Nanobody substitutions against an anti-sigma B factor antagonist

The binder covers a largely helical surface of an anti-sigma B factor antagonist from Sphaerotilaceae, rich in alanine and leucine and edged with charged residues. All structures and outcomes here come from prediction, not from binding measurements.

Target sequence: MTHALHALSGDLDIQQAMAQREALLAIVASHAASTPEADLALDLSAVTTCDSSGVQLLLATRNTLKLGGAQLRIVQASAVVRDVLQTFGLQSLLATPASTPASTPAPSA

Starting nanobody: EVQLVESGGGLVQAGGSLRLSCVASGISFSLYFMAWYRQPPGNERDWVATIIEDFTVYADSVKGRFTVSRDNAKNTLYLQMNSLEPEDTATYYCWDYPRKIWGQGTLVTVSS

A model of the two together, with the target as the first chain:
Amino acid sequence: MTHALHALSGDLDIQQAMAQREALLAIVASHAASTPEADLALDLSAVTTCDSSGVQLLLATRNTLKLGGAQLRIVQASAVVRDVLQTFGLQSLLATPASTPASTPAPSA
Amino acid sequence: EVQLVESGGGLVQAGGSLRLSCVASGISFSLYFMAWYRQPPGNERDWVATIIEDFTVYADSVKGRFTVSRDNAKNTLYLQMNSLEPEDTATYYCWDYPRKIWGQGTLVTVSS
């Protein structure tokens, strides 16, 4: 199955929280209609501001996706989003490739 | 086990209205993340509308004419369909996203 890439832009902050909540829920609904169990790839590179309200919206989006067995993956992010995610200890939402090859396995059964 | 049962379908003239119901039975649960789909005769199942908590979103073809609502006390999801067109003719299904459960469907036929 092919993952749809979705994007959000503008202010992900307290000032725009209601409009951005609706945009995020529209993205979740579109994802659920087409690829319900696939990870939702979200592009936040066009987000210009982000605060704790924006983080709360991203967490709510993740939680809604988990109800359907899907995960949120932020595949691109602006510097402001990366900075805020790092501040809140949520860097794991950013898509990260596996960094370390497996070590030699121990001899065992 | 949780089951979804749709009702309220029937024959209606173009321009008419119908209200569909989807009753959830079995284990009580929130109808937080639900959808309506429809399957026109001989075609694929098409998305109609989704409700997530208090947020609703509609396919462009039904926007302004159809309204989703929920009554959690009755474990019932509704689809109010107004200004019906012959192209709305389909079997309508409700879908529970977290449980991956379809209802059995209810047929709506809109005559011209």

Numbering is sequential along each chain, not by an antibody scheme. Initially, the nanobody's CDR2 loop lies along the target helix carrying Arg21, Leu25 and Ala29. Phe33 in CDR1 bridges that helix and target Thr64, while CDR3 reaches target Ala32, Glu37, Leu67 and Gly68. Each mutant is made from and compared with the baseline, the best design so far.

1. Q: What happens on changing binder serine 28 to threonine in CDR1 and threonine 50 to valine in CDR2? A: The pair is predicted to be advantageous and becomes the baseline. Position 28 makes no lasting contact either way. Val50 keeps target Ala29 and adds Ala33, plausibly because a methyl suits these alanines better than a hydroxyl, though neither substitution is tested alone. Binder Phe33 trades target Val28 for Gly68, Val57 gains target Ala29, and Tyr97 gains a hydrogen bond to the target Ala32 backbone, while Lys100 loses its bond to target Gly68.

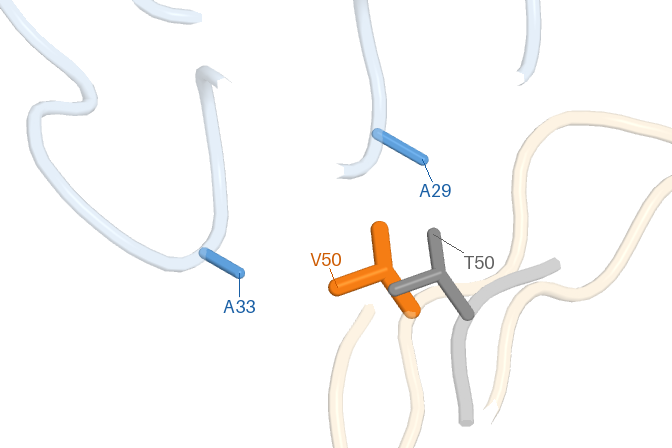
Threonine 50 to valine beside target Ala29 and Ala33, with the old side chain gray, the new one orange and target residues blue. The close-ups each come from a single predicted structure, whose polar contacts are dashed; the text counts only contacts that most of the models share.

2. Q: How does binder phenylalanine 33 to threonine fare in CDR1? A: It is predicted to be severely damaging. Phe33 spans target Ala32, Thr64 and Gly68, and the mutant has no reliable modelled placement. A small polar side chain probably cannot fill the ring's space.

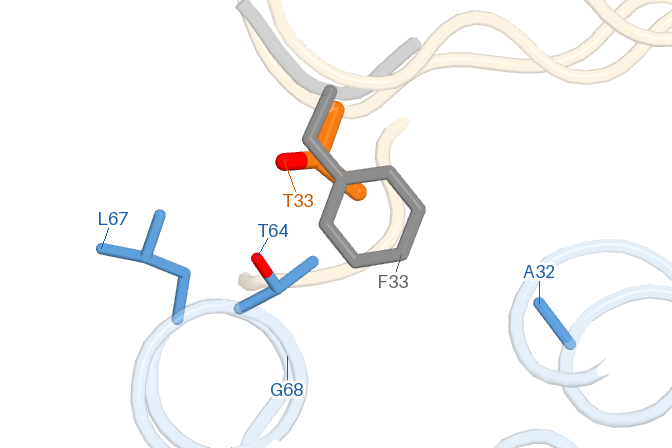
Phenylalanine 33 to threonine, with target Ala32, Thr64, Leu67 and Gly68.

3. Q: What about binder phenylalanine 55 to valine in CDR2? A: This substitution is predicted to be advantageous and is carried into the baseline. Valine touches the same target residues as the ring, Glu22, Leu25 and Ala26, while binder Ile52 loses target Leu25. A compact side chain may sit more easily on this helix, but the contacts alone do not explain the gain.

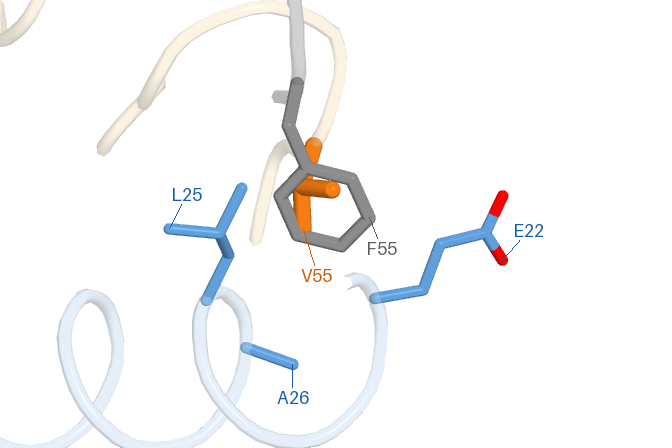
Phenylalanine 55 to valine, with target Glu22, Leu25 and Ala26.

4. Q: What follows from binder glutamate 53 to phenylalanine in CDR2 with lysine 100 to asparagine in CDR3? A: Heavy damage is predicted. In the baseline, Glu53 forms a salt bridge with target Arg21 and rests against Leu25, while Lys100 pairs with target Glu37. Neither replacement is charged, and the mutant's position is uncertain. The lost charge pairs may be responsible, but their shares cannot be separated.

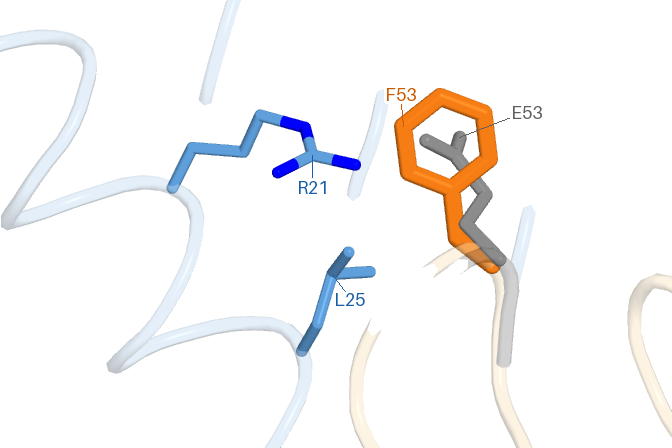
Glutamate 53 to phenylalanine near target Arg21 and Leu25, with the mutant laid onto the baseline pose.

5. Q: How do binder tyrosine 32 to isoleucine in CDR1 and lysine 100 to proline in CDR3 fare together? A: They are predicted to be very damaging. Tyr32 hydrogen-bonds to target Thr64 and touches Leu67, and Lys100 pairs with target Glu37. The replacements can supply neither polar interaction, and proline may distort the loop. With no dependable model of the complex, either could be the cause.

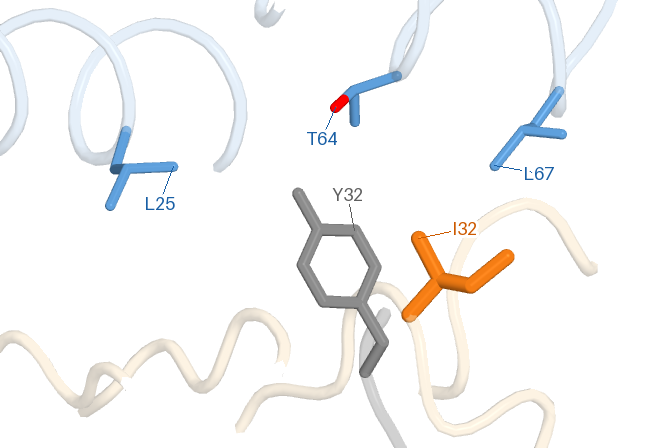
Tyrosine 32 to isoleucine, with target Leu25, Thr64 and Leu67.

6. Q: What does binder tyrosine 32 to arginine do? A: It is predicted to be tolerated, with no real change, so the baseline stays. Arginine keeps the contact with target Leu67 but drops the hydrogen bond to Thr64, suggesting that this bond contributes little.

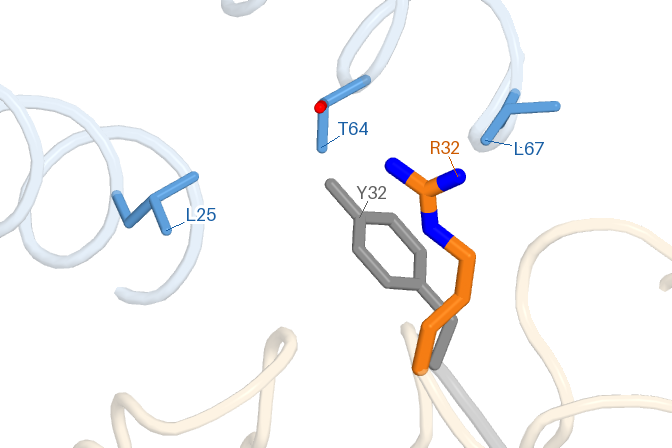
Tyrosine 32 to arginine, with target Leu25, Thr64 and Leu67.

7. Q: What is the effect of binder valine 57 to tryptophan in CDR2? A: The prediction is that it is damaging. Valine lies against target Ala26 and Ala29, whereas tryptophan touches Ala29 and Ser30. Binder Ile52 regains target Leu25, but the large ring probably fits the alanine surface less well.

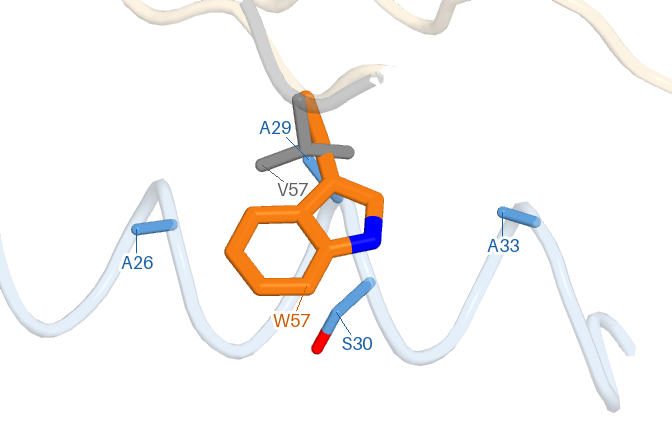
Valine 57 to tryptophan, with target Ala26, Ala29, Ser30 and Ala33.

8. Q: What if binder isoleucine 52 to tyrosine accompanies aspartate 54 to arginine, both in CDR2? A: The mutant is predicted to be strongly damaging. Tyr52 keeps isoleucine's contacts with target Val28, Ala29 and Thr64, adding Leu25 and a hydrogen bond to Thr64. Arg54 pairs with target Glu22, replacing aspartate's salt bridge to Arg21 and its like-charge approach to Glu22. These changes look attractive, yet binder Val55 loses target Glu22, Val57 loses target Ala29, and Tyr97 loses its backbone bond. Despite a few other new contacts, the surrounding fit seems disturbed, by either substitution or both.

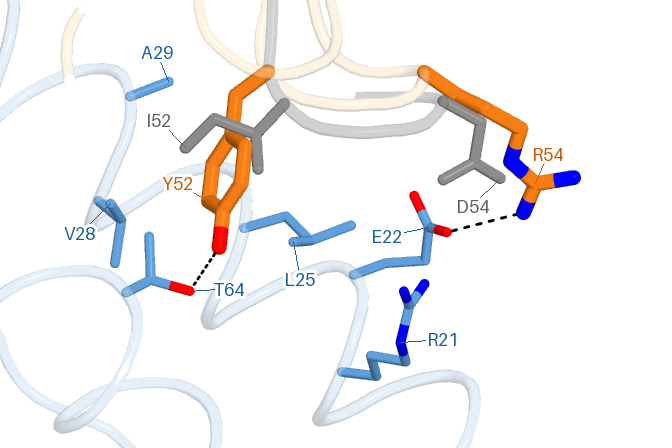
Isoleucine 52 to tyrosine and aspartate 54 to arginine, with target Arg21, Glu22, Leu25, Val28, Ala29 and Thr64.

9. Q: How does binder aspartate 54 to serine compare? A: This one is predicted to be tolerated, level with the baseline, and is not kept. Serine has no persistent target contact. Losing the salt bridge to target Arg21 may be offset by removing the repulsion from target Glu22.

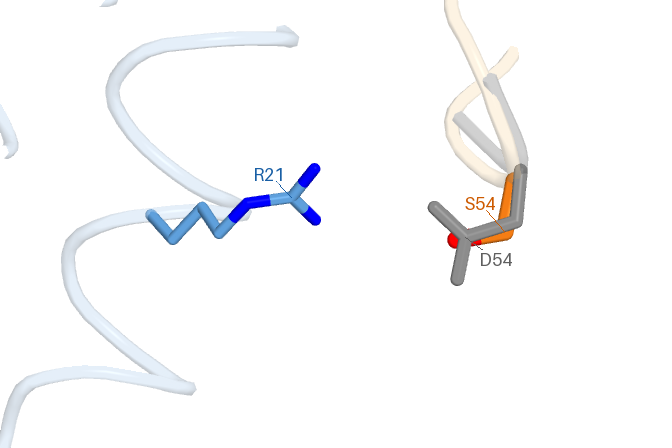
Aspartate 54 to serine, with target Arg21.

10. Q: What comes of binder phenylalanine 33 to valine? A: It is predicted to be highly damaging. Valine only grazes target Thr64, giving up Ala32 and Gly68, and binder Tyr97 loses its backbone bond. New contacts from binder Trp95 and Tyr97 to target Pro36 do not compensate. Being nonpolar is apparently insufficient here.

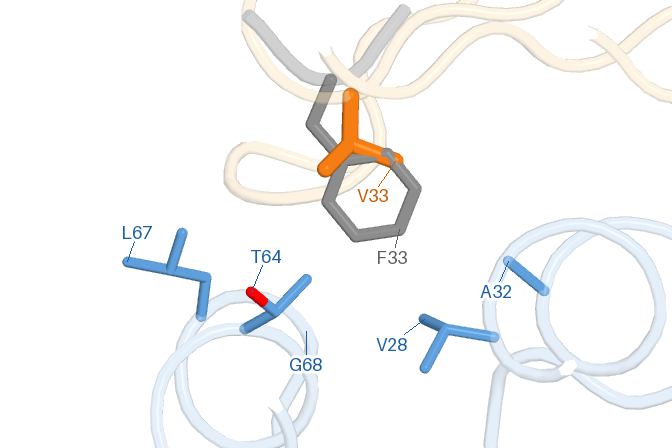
Phenylalanine 33 to valine, with target Val28, Ala32, Thr64, Leu67 and Gly68.

11. Q: What happens with binder isoleucine 52 to histidine? A: The predicted effect is severely damaging. Histidine touches target Leu25 and hydrogen-bonds to Thr64, but leaves Val28 and Ala29. The nanobody shifts: its Tyr37 reaches target Ala29 and Ala33, while its Phe33 loses target Ala32, and Trp47 and Val50 lose target Ala33. A polar ring seems a poor substitute for branched nonpolar packing.

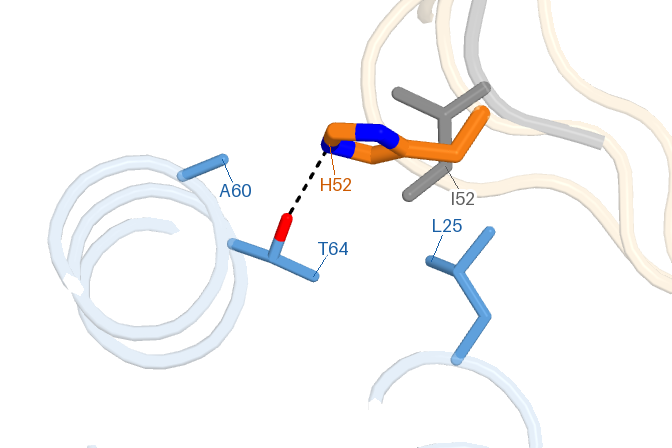
Isoleucine 52 to histidine near target Leu25, Ala60 and Thr64, with the old binder laid onto the new pose.

12. Q: How does binder phenylalanine 33 to isoleucine perform? A: Substantial damage is predicted. Of the ring's target partners, isoleucine keeps only Thr64. Binder Ile52 loses target Ala29 and Thr64, and Tyr97 loses its backbone bond, despite gains elsewhere. As with threonine and valine, a branched side chain appears to lack the ring's reach.

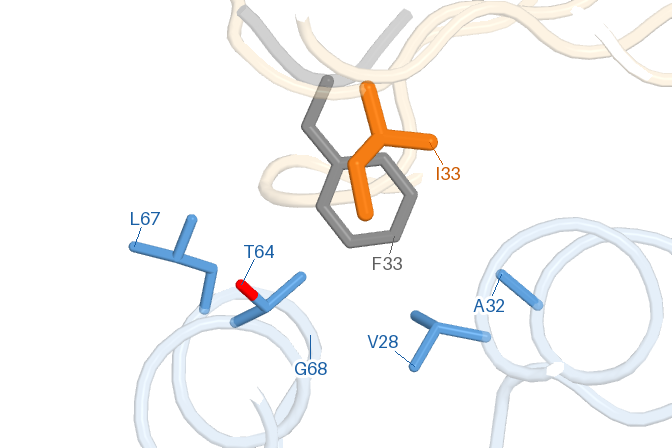
Phenylalanine 33 to isoleucine, with target Val28, Ala32, Thr64, Leu67 and Gly68.

13. Q: What does binder isoleucine 52 to phenylalanine do? A: It is predicted to be very damaging. The ring retains target Val28 and Thr64 but exchanges Ala29 for Leu25, a modest change for so large an effect. Since every ring tried here occurs in a much poorer mutant, shape probably matters beyond polarity.

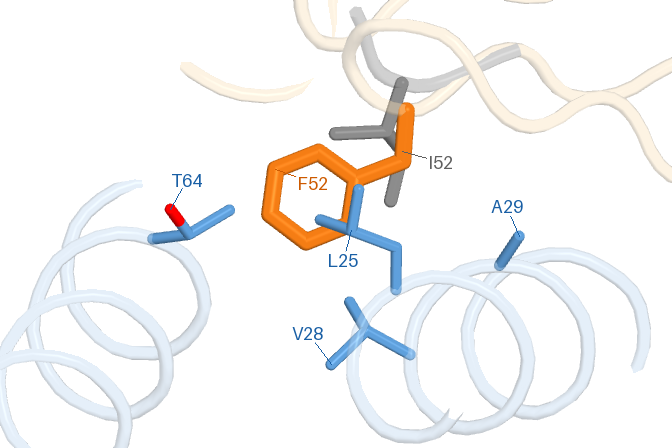
Isoleucine 52 to phenylalanine, with target Leu25, Val28, Ala29 and Thr64.

14. Q: What results from binder phenylalanine 33 to tyrosine with valine 57 to glutamine? A: Together they are predicted to be heavily damaging. Tyr33 keeps target Ala32 and Thr64 but loses Gly68, Gln57 keeps target Ala29 but loses Ala26, and binder Val50 loses target Ala33. Both put polar groups into nonpolar packing, a possible cause, but neither can be singled out.

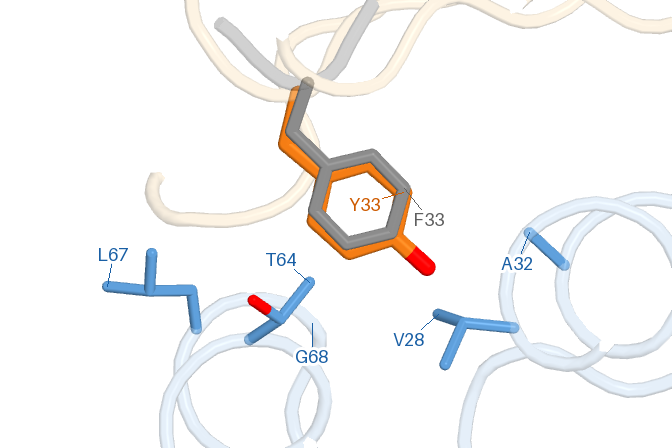
Phenylalanine 33 to tyrosine, with target Val28, Ala32, Thr64, Leu67 and Gly68.

15. Q: How does binder phenylalanine 33 to valine fare alongside tyrosine 97 to glycine in CDR3? A: This combination is predicted to be strongly damaging. It removes both rings that lie against target Ala32, including Tyr97's backbone bond, and no trustworthy pose emerges. Val33 alone is already very costly, so the part played by Gly97 is unknown.

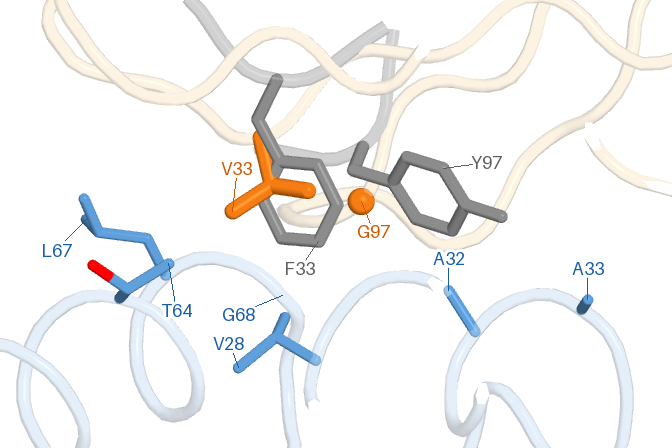
Phenylalanine 33 to valine and tyrosine 97 to glycine, with target Val28, Ala32, Ala33, Thr64, Leu67 and Gly68.

16. Q: What about binder valine 50 to glutamine with valine 57 to isoleucine? A: The outcome is predicted to be severely damaging. The baseline valines together cover target Ala26, Ala29 and Ala33, and the mutant cannot be placed with confidence. Added bulk at either position, or glutamine's polarity, may spoil this close fit.

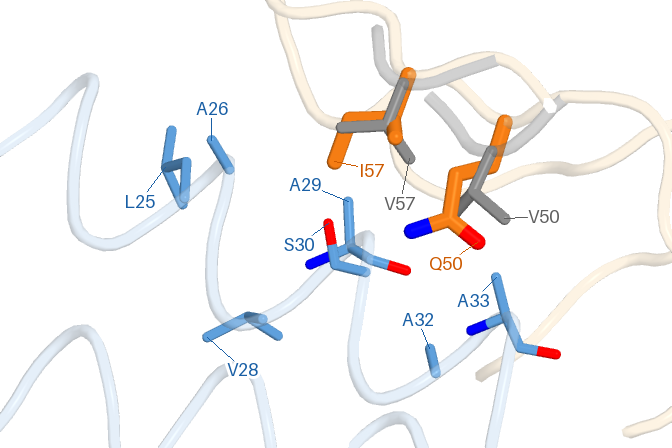
Valine 50 to glutamine and valine 57 to isoleucine near target Ala26, Ala29 and Ala33, with the mutant laid onto the baseline pose.

17. Q: What is the effect of binder tyrosine 32 to lysine? A: It is predicted to be tolerated, essentially neutral, and the baseline is unchanged. Lysine holds neither target Thr64 nor Leu67, while binder Ile52 regains target Leu25. Together with the arginine mutant, this suggests that Tyr32's contacts are dispensable.

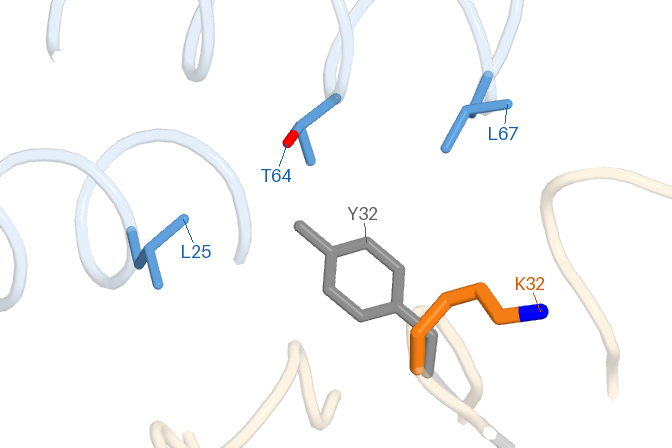
Tyrosine 32 to lysine, with target Leu25, Thr64 and Leu67.

The best design overall is mutant 3, carrying serine 28 to threonine, threonine 50 to valine and phenylalanine 55 to valine. It is predicted to be far better than the start, with a confidently modelled interface.

Final nanobody: EVQLVESGGGLVQAGGSLRLSCVASGITFSLYFMAWYRQPPGNERDWVAVIIEDVTVYADSVKGRFTVSRDNAKNTLYLQMNSLEPEDTATYYCWDYPRKIWGQGTLVTVSS

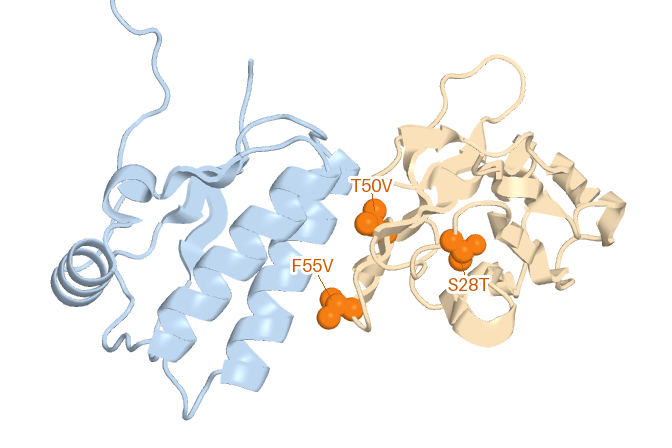
The whole final complex, with the target pale blue, the binder pale orange and side chains that differ from the start as orange spheres.

For this target, the predictions favor a close nonpolar fit built around binder Phe33, spanning target Ala32, Thr64 and Gly68, and binder Ile52, against target Val28, Ala29 and Thr64. They favor compact valines at binder positions 50, 55 and 57 along the alanine-rich helix, although the evidence for Val50 comes only from paired substitutions.

Binder Glu53 facing target Arg21, Lys100 facing target Glu37, and Tyr97 on target Ala32 look worth keeping, but none is tested alone. Binder position 32 accepts arginine or lysine, and position 54 accepts serine, without predicted gain.

The predictions argue against smaller side chains at binder position 33, rings at 52 and tryptophan at 57. They also discourage adding a hydrogen bond or salt bridge at the expense of the surrounding packing.